# Shaping a minibinder for a sterol-binding protein

The target is a sterol-binding protein from Alphaproteobacteria, or possibly one domain of it.

Target sequence: MGVQEIADKISARVASAGFDRSVKFDTGNDGVIVIDGSDVSTTDAPADCTIKLSLDDLESLIAGDLNPTMAFMSGKIKVEGDMSVAMALSQLIG

Its site combines a methionine-rich helical surface with an exposed stretch of backbone, which a 94-residue minibinder meets with its second and third helices and fourth strand.

Starting binder sequence: SEEELEKKVDEILEKAEYEGVSDEIKEKIKEELLELAKKYGPEILDFFLYLASRPDYTSRVKLISEENGVKVYELSFESKEGEKVILKFPFKEN

This is the structural model for those sequences.
């Protein structure tokens, strides 16, 4: 699954539930997904919270196949910034 | 259990360095962390305790703003490499 397809899935979830902060998923050379309010983009921009992970791990996370806490403890994801934003987003994804 | 949640919160707050934070404010922050665990799931305390327990992270609580009768305290977890995870706690004053 490519980054644009993942972005489209997130957009559907954010549009139905609403989100008014900004989060960035940073998959390195595979690209970024920036969620700002109800807008989802693959153009890099600043965000309130940045989550660094592989594209494969992002796909697993969105599918509900990767536990976020376990992923962080195993080093699969790194989080920087306002954690309250990440917690709010996890309610929409998970 | 609630007893286990309180133990985790106590341990998180015990490991933090405090700058100008009264015991009263520390108790308010404890209550807010318990409410976050109820709202977003208890595993978020495992995440914060993990950060607080790592030797390469420093935990701090400090007052960061004071406007219109609202004091905002920040709990931060900062790595030696400069990565910083934060939570903000606004408290109203009469």
């Amino acid at each position: 699954m490519g980054v644009q397809e993942i972005a489209d899935k997130i957009s559907a979830r954010v549009a139905s539930a609403g989100f008014d902060r900004s989060v960035k998923f940073d998959t390195g050379n595979d690209g970024v997904i920036v969620i700002d309010g109800s807008d989802v983009s693959t153009t890099d921009a600043p965000a309130d919270c940045t989550i660094k992970l592989s594209l494969d791990d992002l796909e697993s996370l969105i599918a509900g196949d990767l536990n976020p806490t376990m992923a962080f403890m195993s080093g699969k994801i790194k989080v920087e910034g306002d954690m309250s934003v990440a917690m709010a987003l996890s309610q929409l994804i998970g | 259990s609630e007893e286990e949640l309180e133990k985790k919160v106590d341990e998180i707050l015990e490991k933090a360095e405090y700058e100008g934070v009264s015991d009263e404010i520390k108790e308010k922050i404890k209550e807010e962390l318990l409410e976050l665990a109820k709202k977003y799931g208890p595993e978020i305390l495992d995440f914060f305790l993990y950060l607080a327990s790592r030797p390469d992270y420093t935990s701090r609580v400090k007052l960061i703003s004071e406007e219109n009768g609202v004091k905002v305290y920040e709990l931060s977890f900062e790595s030696k490499e400069g990565e910083k995870v934060i939570l903000k706690f606004p408290f109203k004053e009469n």

The target's helices contribute Thr69, Phe72, Met73, Met83, Ser84, Met87, Ala88 and Gln91; beside them lie Val79 and Glu80 on a strand, and Gly81 and Asp82 in a loop.

Every structure and outcome here is computed, and none is measured. Each round makes replacements in the best binder so far, called the reference.

## Round 1

Is changing Tyr40, Glu43 and Phe47 to Arg, and Leu51 to Pro, expected to increase affinity?

Result: No; a large decrease is expected, and the reference stays. In the reference, Tyr40 on helix 2 contacts target Met87 and Gln91, while on helix 3 Glu43 meets target Thr69 and Phe47 meets target Phe72 and Met83. The variant cannot be placed reliably. Charges facing a greasy surface and a proline within helix 3 could both contribute.

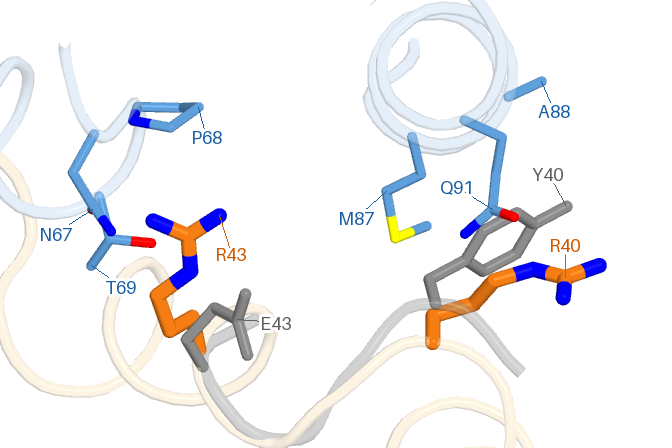
Tyr40 to Arg and Glu43 to Arg, overlaid on the earlier pose, with old side chains gray, new ones orange, and target residues including Thr69, Met87 and Gln91 blue. Only one of the repeated predictions is pictured each time, with dashes for its possible hydrogen bonds; the text goes by what most predictions agree on, which may be fewer bonds.

## Round 2

Would Lys39 to Asp strengthen the binder's grip?

Result: No, predicted binding stays roughly where it was, and Lys39 remains. This helix 2 position keeps its backbone hydrogen bond to target Gln91, which may explain why reversing the charge matters so little.

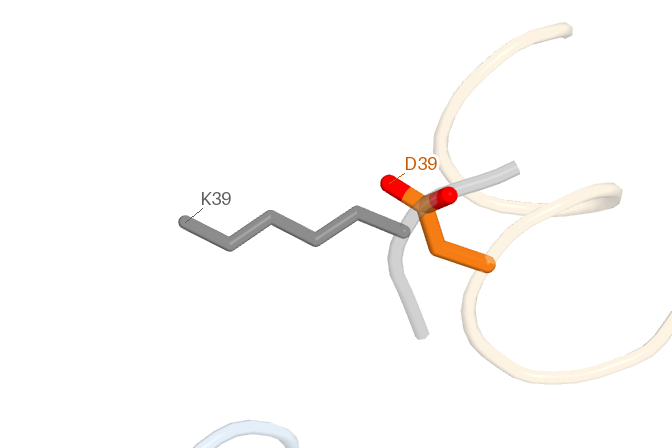
Lys39 to Asp, with no target residue near enough to draw.

## Round 3

What happens to binding with Ile44 to Val, Asp46 to Val and Lys84 to His?

Result: It is predicted to be roughly unchanged, so none is kept. On helix 3, position 44 still rests against target Met87 and position 46 still grazes target Met73. On strand 4, His84 preserves the backbone hydrogen bond to target Gly81.

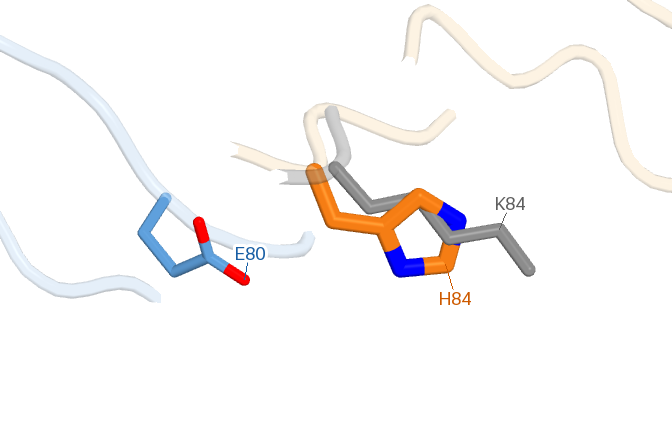
Lys84 to His beside target Glu80.

## Round 4

Is Leu36 to Phe expected to raise the binder's affinity?

Result: Yes, an increase is expected, and Phe36 enters the reference. Leucine at this helix 2 position contacts target Met87; phenylalanine also reaches target Ser84, and binder Ile44 now touches target Met83. The broad ring probably covers this patch more fully, and methionine is a good partner for aromatic side chains.

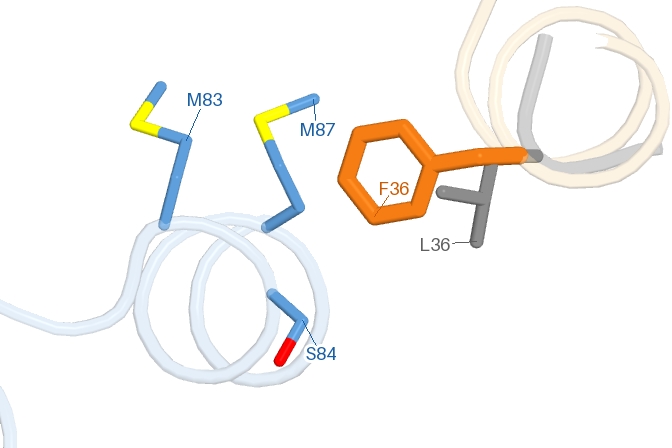
Leu36 to Phe with target Met83, Ser84 and Met87.

## Round 5

Would Lys84 to Asn tighten the hold on the target?

Result: No, modelled binding is about the same, and Lys84 stays. Asn84 maintains the pairing with target Gly81 and adds a backbone hydrogen bond to target Glu80. Such a bond may gain little because it displaces bonds to water.

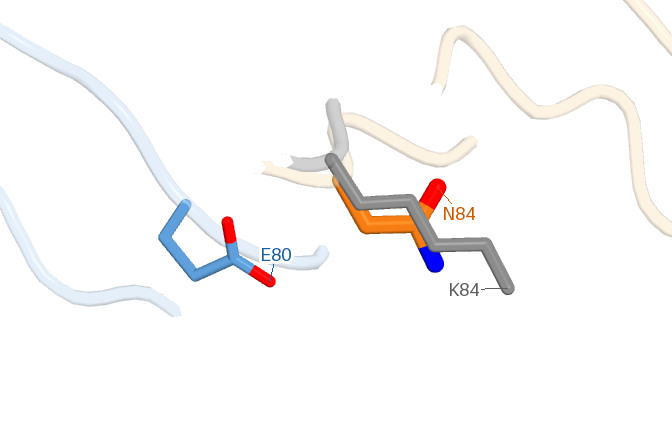
Lys84 to Asn beside target Glu80.

## Round 6

What happens if we go with Phe36 to Asn?

Result: Predicted binding gets weaker, so Phe36 stays. Where the ring lies against target Ser84 and Met87, asparagine only brushes the methionine. Binder Ile44 loses target Met83, although binder Tyr50 gains target Phe72. Together, leucine, phenylalanine and asparagine suggest that position 36 rewards hydrophobic bulk.

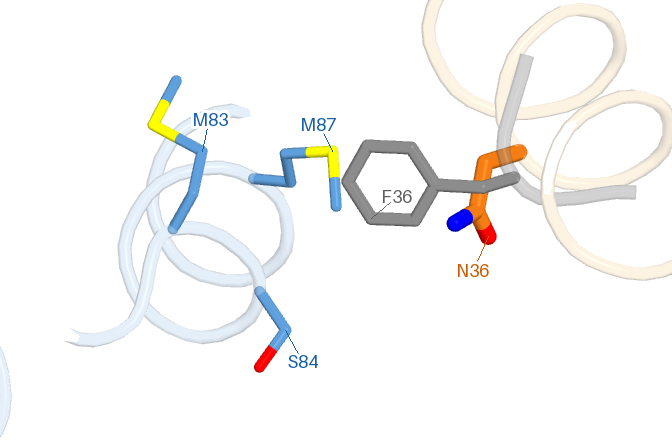
Phe36 to Asn with target Met83, Ser84 and Met87.

## Round 7

Should we expect higher affinity from Tyr50 to Gln, Lys84 to Tyr and Leu87 to Glu?

Result: No; a decrease is expected, and the reference holds. On helix 3, Gln50 only skims target Met73, against which tyrosine rests. On strand 4, Tyr84 trades backbone pairing with target Gly81 for contact with target Phe72 and Met83. Glu87 loses leucine's contact with target Met83, forming a salt bridge to target Arg21 and a hydrogen bond to target Ser84.

The binder shifts, and its Phe36 and Tyr40 leave target Met87. The new polar bonds apparently cannot repay the disruption.

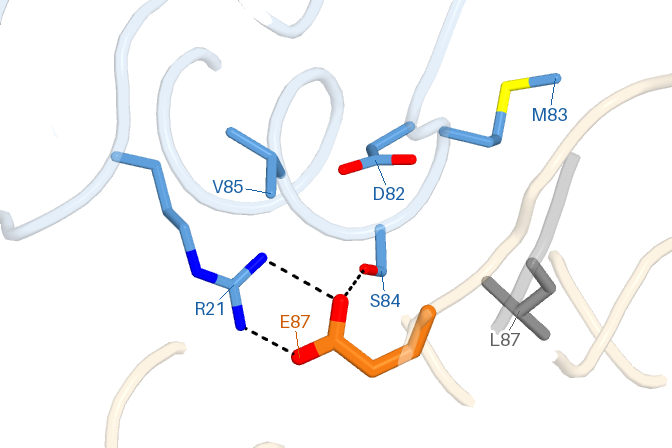
Leu87 to Glu among target Arg21, Asp82, Met83 and Ser84.

## Round 8

Would Tyr40 to Ile, Glu43 to His and Lys88 to Arg strengthen the grip?

Result: No, the predicted grip is far weaker, and all are dropped. The reference sets Tyr40 against target Met87 and Gln91 and Glu43 against target Thr69, while Lys88 on strand 4 hardly reaches target Asp82. The variant has no dependable bound arrangement. Round 1 also alters positions 40 and 43, suggesting that at least one matters, but neither is tested alone.

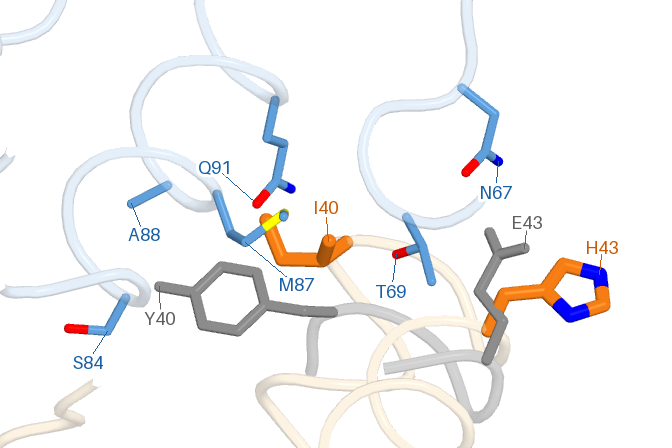
Tyr40 to Ile and Glu43 to His near target Thr69, Met87 and Gln91.

## Round 9

What does Lys84 to Arg do to binding?

Result: Very little, by prediction, so Lys84 remains. Arginine pairs with target Gly81 through the backbone, as lysine, histidine and asparagine do. The side chain seems unimportant while that pairing survives.

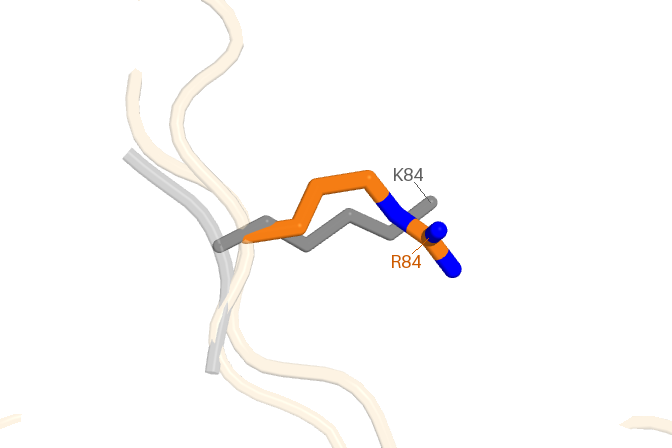
Lys84 to Arg, with no target residue within drawing distance.

## Round 10

Is Ile86 to Phe expected to increase affinity?

Result: Yes, a gain is expected, and Phe86 joins the reference. This strand 4 position retains its backbone hydrogen bonds to target Gly81 and Met83 and its contact with target Asp82, and now also lies against that glycine. Lacking a side chain, glycine leaves its backbone exposed, which plausibly suits a flat ring.

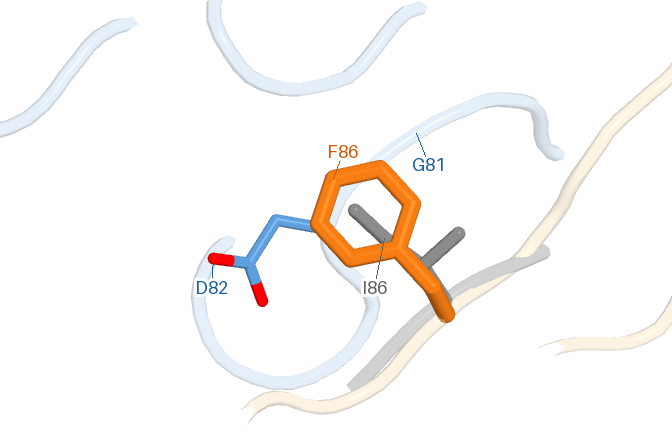
Ile86 to Phe with target Gly81 and Asp82.

## Round 11

Would Glu14 to Asp, Phe48 to Ile and Tyr50 to His give a firmer grip?

Result: No, computed binding stays about level, and none is adopted. Position 14, on helix 1, makes no lasting target contact. On helix 3, Ile48 keeps target Met83, and His50 settles against target Phe72 and Met73, whereas the reference's tyrosine now only grazes the latter. Binder Phe47 gains target Val79, and target Met83 exchanges binder Ile44 for binder Phe77, all without net benefit.

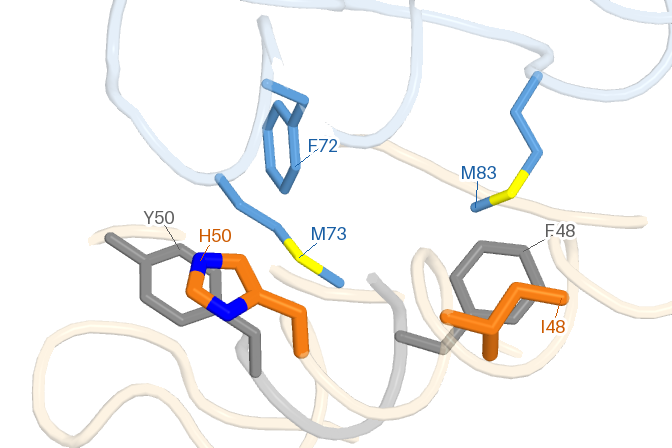
Tyr50 to His and Phe48 to Ile with target Phe72, Met73 and Met83.

## Round 12

What happens to binding with Val85 to Phe?

Result: It is predicted to get much weaker, so Val85 stays. Valine on strand 4 sits against target Met83; phenylalanine also reaches target Phe72, Val79 and Glu80. Binder Ile44 loses target Met83, but that also happens in round 11, so the contacts alone do not explain the drop. Perhaps the ring crowds a space sized for valine.

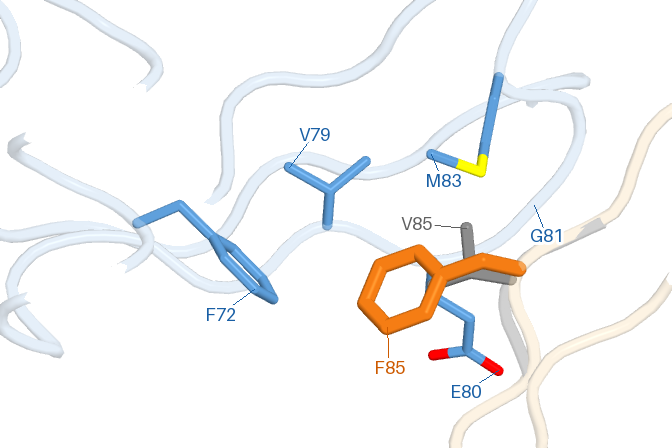
Val85 to Phe among target Phe72, Val79, Glu80 and Met83.

## Round 13

Are Phe47 to Met, Gly82 to Asp and Glu83 to Arg expected to raise affinity?

Result: No; no change is expected, and the reference stands. Met47 keeps target Phe72 and Met83 and adds target Thr69. On binder strand 4, Asp82 comes just within reach of target Glu80. Arg83 touches target Lys78 and Glu80 but gives up glutamate's salt bridge to that lysine. These effects may be small or may cancel.

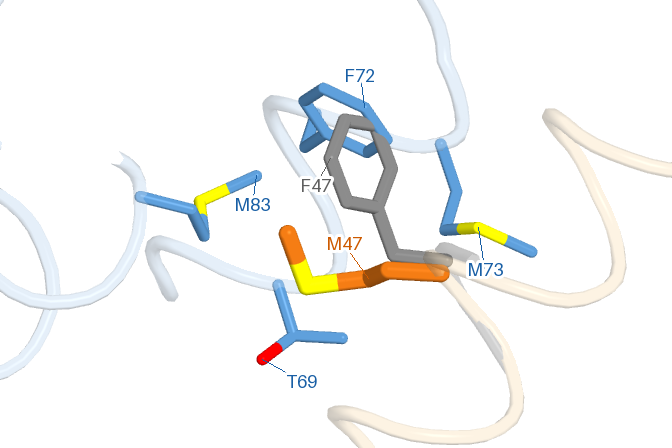
Phe47 to Met with target Thr69, Phe72, Met73 and Met83.

## Round 14

Would Phe47 to Met, Tyr50 to His, Lys62 to Arg and Glu83 to Ile strengthen the grip?

Result: Yes, predicted binding strengthens, and all four are carried forward. Met47 keeps target Phe72 while exchanging target Met83 for Thr69, and His50 makes fuller contact with target Met73. Ile83 leans on target Glu80 in place of the salt bridge to target Lys78. Position 62, on strand 2, has no consistent target partner.

Closer packing may explain the gain. However, Met47 and His50 each also appear in a neutral round, and no replacement can be credited alone.

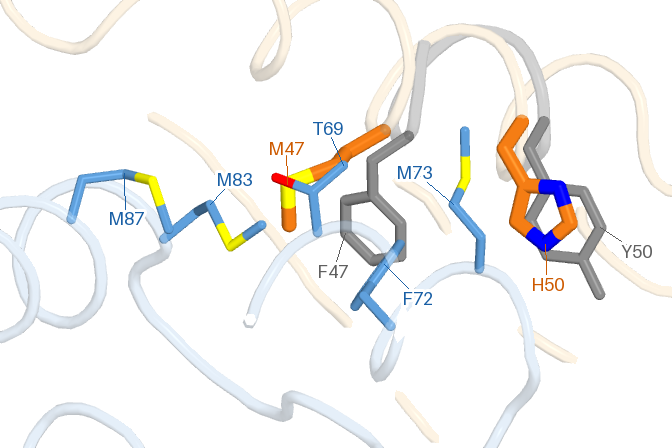
Phe47 to Met and Tyr50 to His facing target Thr69, Phe72, Met73 and Met83.

## Round 15

What happens if we choose Val72 to Thr?

Result: Modelled binding is roughly unchanged, and Val72 stays. Neither residue engages the target steadily from this strand 3 position, and their similar shapes probably make the exchange easy.

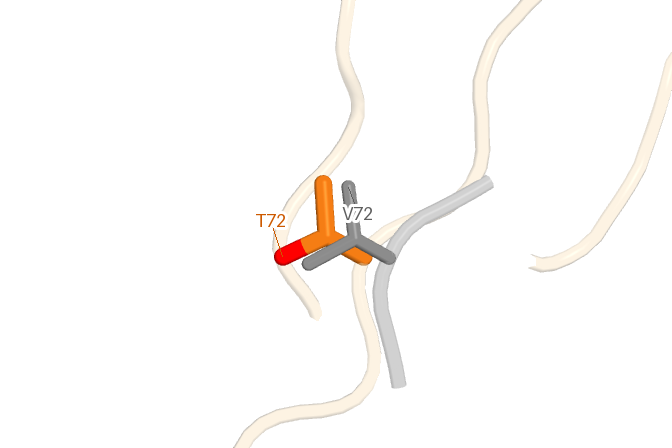
Val72 to Thr, with no target residue close enough to show.

## Round 16

Is affinity expected to rise with Ile44 to Phe, Asp46 to Pro and Phe86 to Ser?

Result: No; a large fall is expected, and none is kept. Phe44 still meets target Met87, while Pro46 loses a faint contact with target Met73. Ser86 preserves the backbone hydrogen bonds but loses the ring's packing against target Gly81 and Asp82. That loss, extra bulk at position 44, or proline straining helix 3 could each contribute.

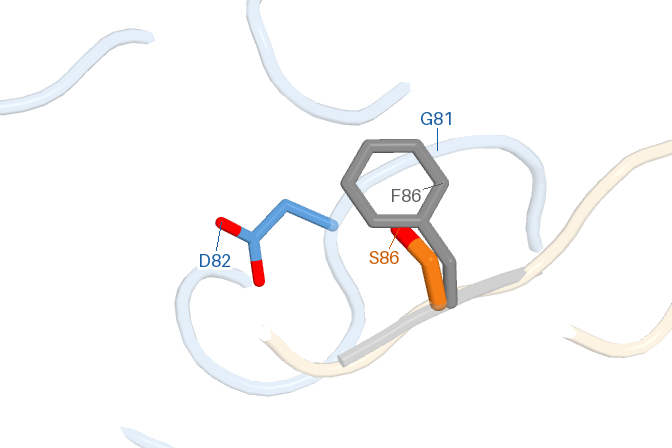
Phe86 to Ser with target Gly81 and Asp82.

## Round 17

Would Ile44 to Val, Phe48 to Ile and Lys80 to Thr tighten the grip?

Result: Yes, binding is predicted to strengthen, and all three enter the reference. Val44 retains target Met87, Ile48 retains target Met83, and binder loop position 80 has no stable target contact either way. Binder His50 gains target Phe72. Smaller side chains may let helix 3 settle better, but both occur in earlier neutral combinations, so the gain belongs to the set.

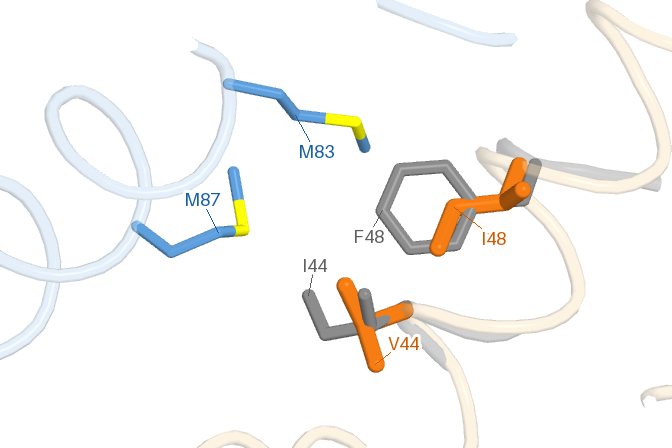
Ile44 to Val and Phe48 to Ile with target Met83 and Met87.

## The resulting design

The round 17 design is the best overall, with a confidently modelled interface and far better predicted binding than the start. Its replacements are Phe36, Val44, Met47, Ile48, His50, Arg62, Thr80, Ile83 and Phe86.

Final binder sequence: SEEELEKKVDEILEKAEYEGVSDEIKEKIKEELLEFAKKYGPEVLDMILHLASRPDYTSRVRLISEENGVKVYELSFESTEGIKVFLKFPFKEN

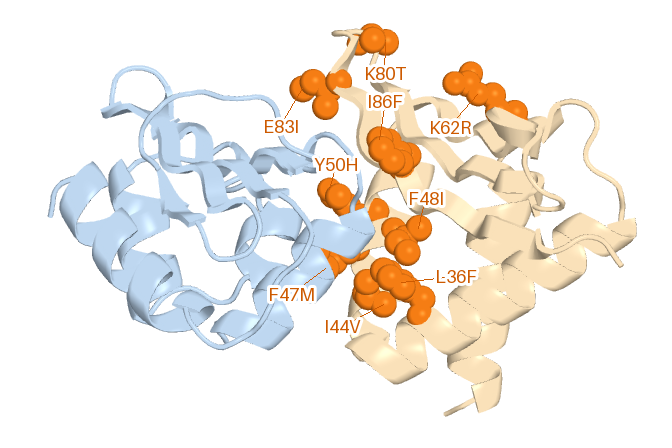
The whole final complex, with the target pale blue, the binder pale orange, and side chains that differ from the start as orange spheres.

## What does this target want from a binder?

The predictions favor hydrophobic cover for the target's methionines. Around target Met87, that means an aromatic ring at binder position 36, alongside Tyr40 and a modest aliphatic residue at 44. Target Met83 is served by nonpolar side chains at binder positions 47, 48, 85 and 87. Binder Met47 and His50, favored only as part of a combination, cover target Phe72 and Met73.

They also favor a binder strand paired through positions 84 and 86 with the backbone of target Gly81 and Met83. Binder position 84 accepts several polar side chains, 85 prefers compact valine to phenylalanine, and 86 benefits from a ring.

The predictions argue against a small polar residue at binder position 36 and a bulky ring at 85. More tentatively, since these replacements come in groups, they discourage prolines in helix 3, charges at binder positions 47 and 87, and replacing binder Tyr40 and Glu43 together.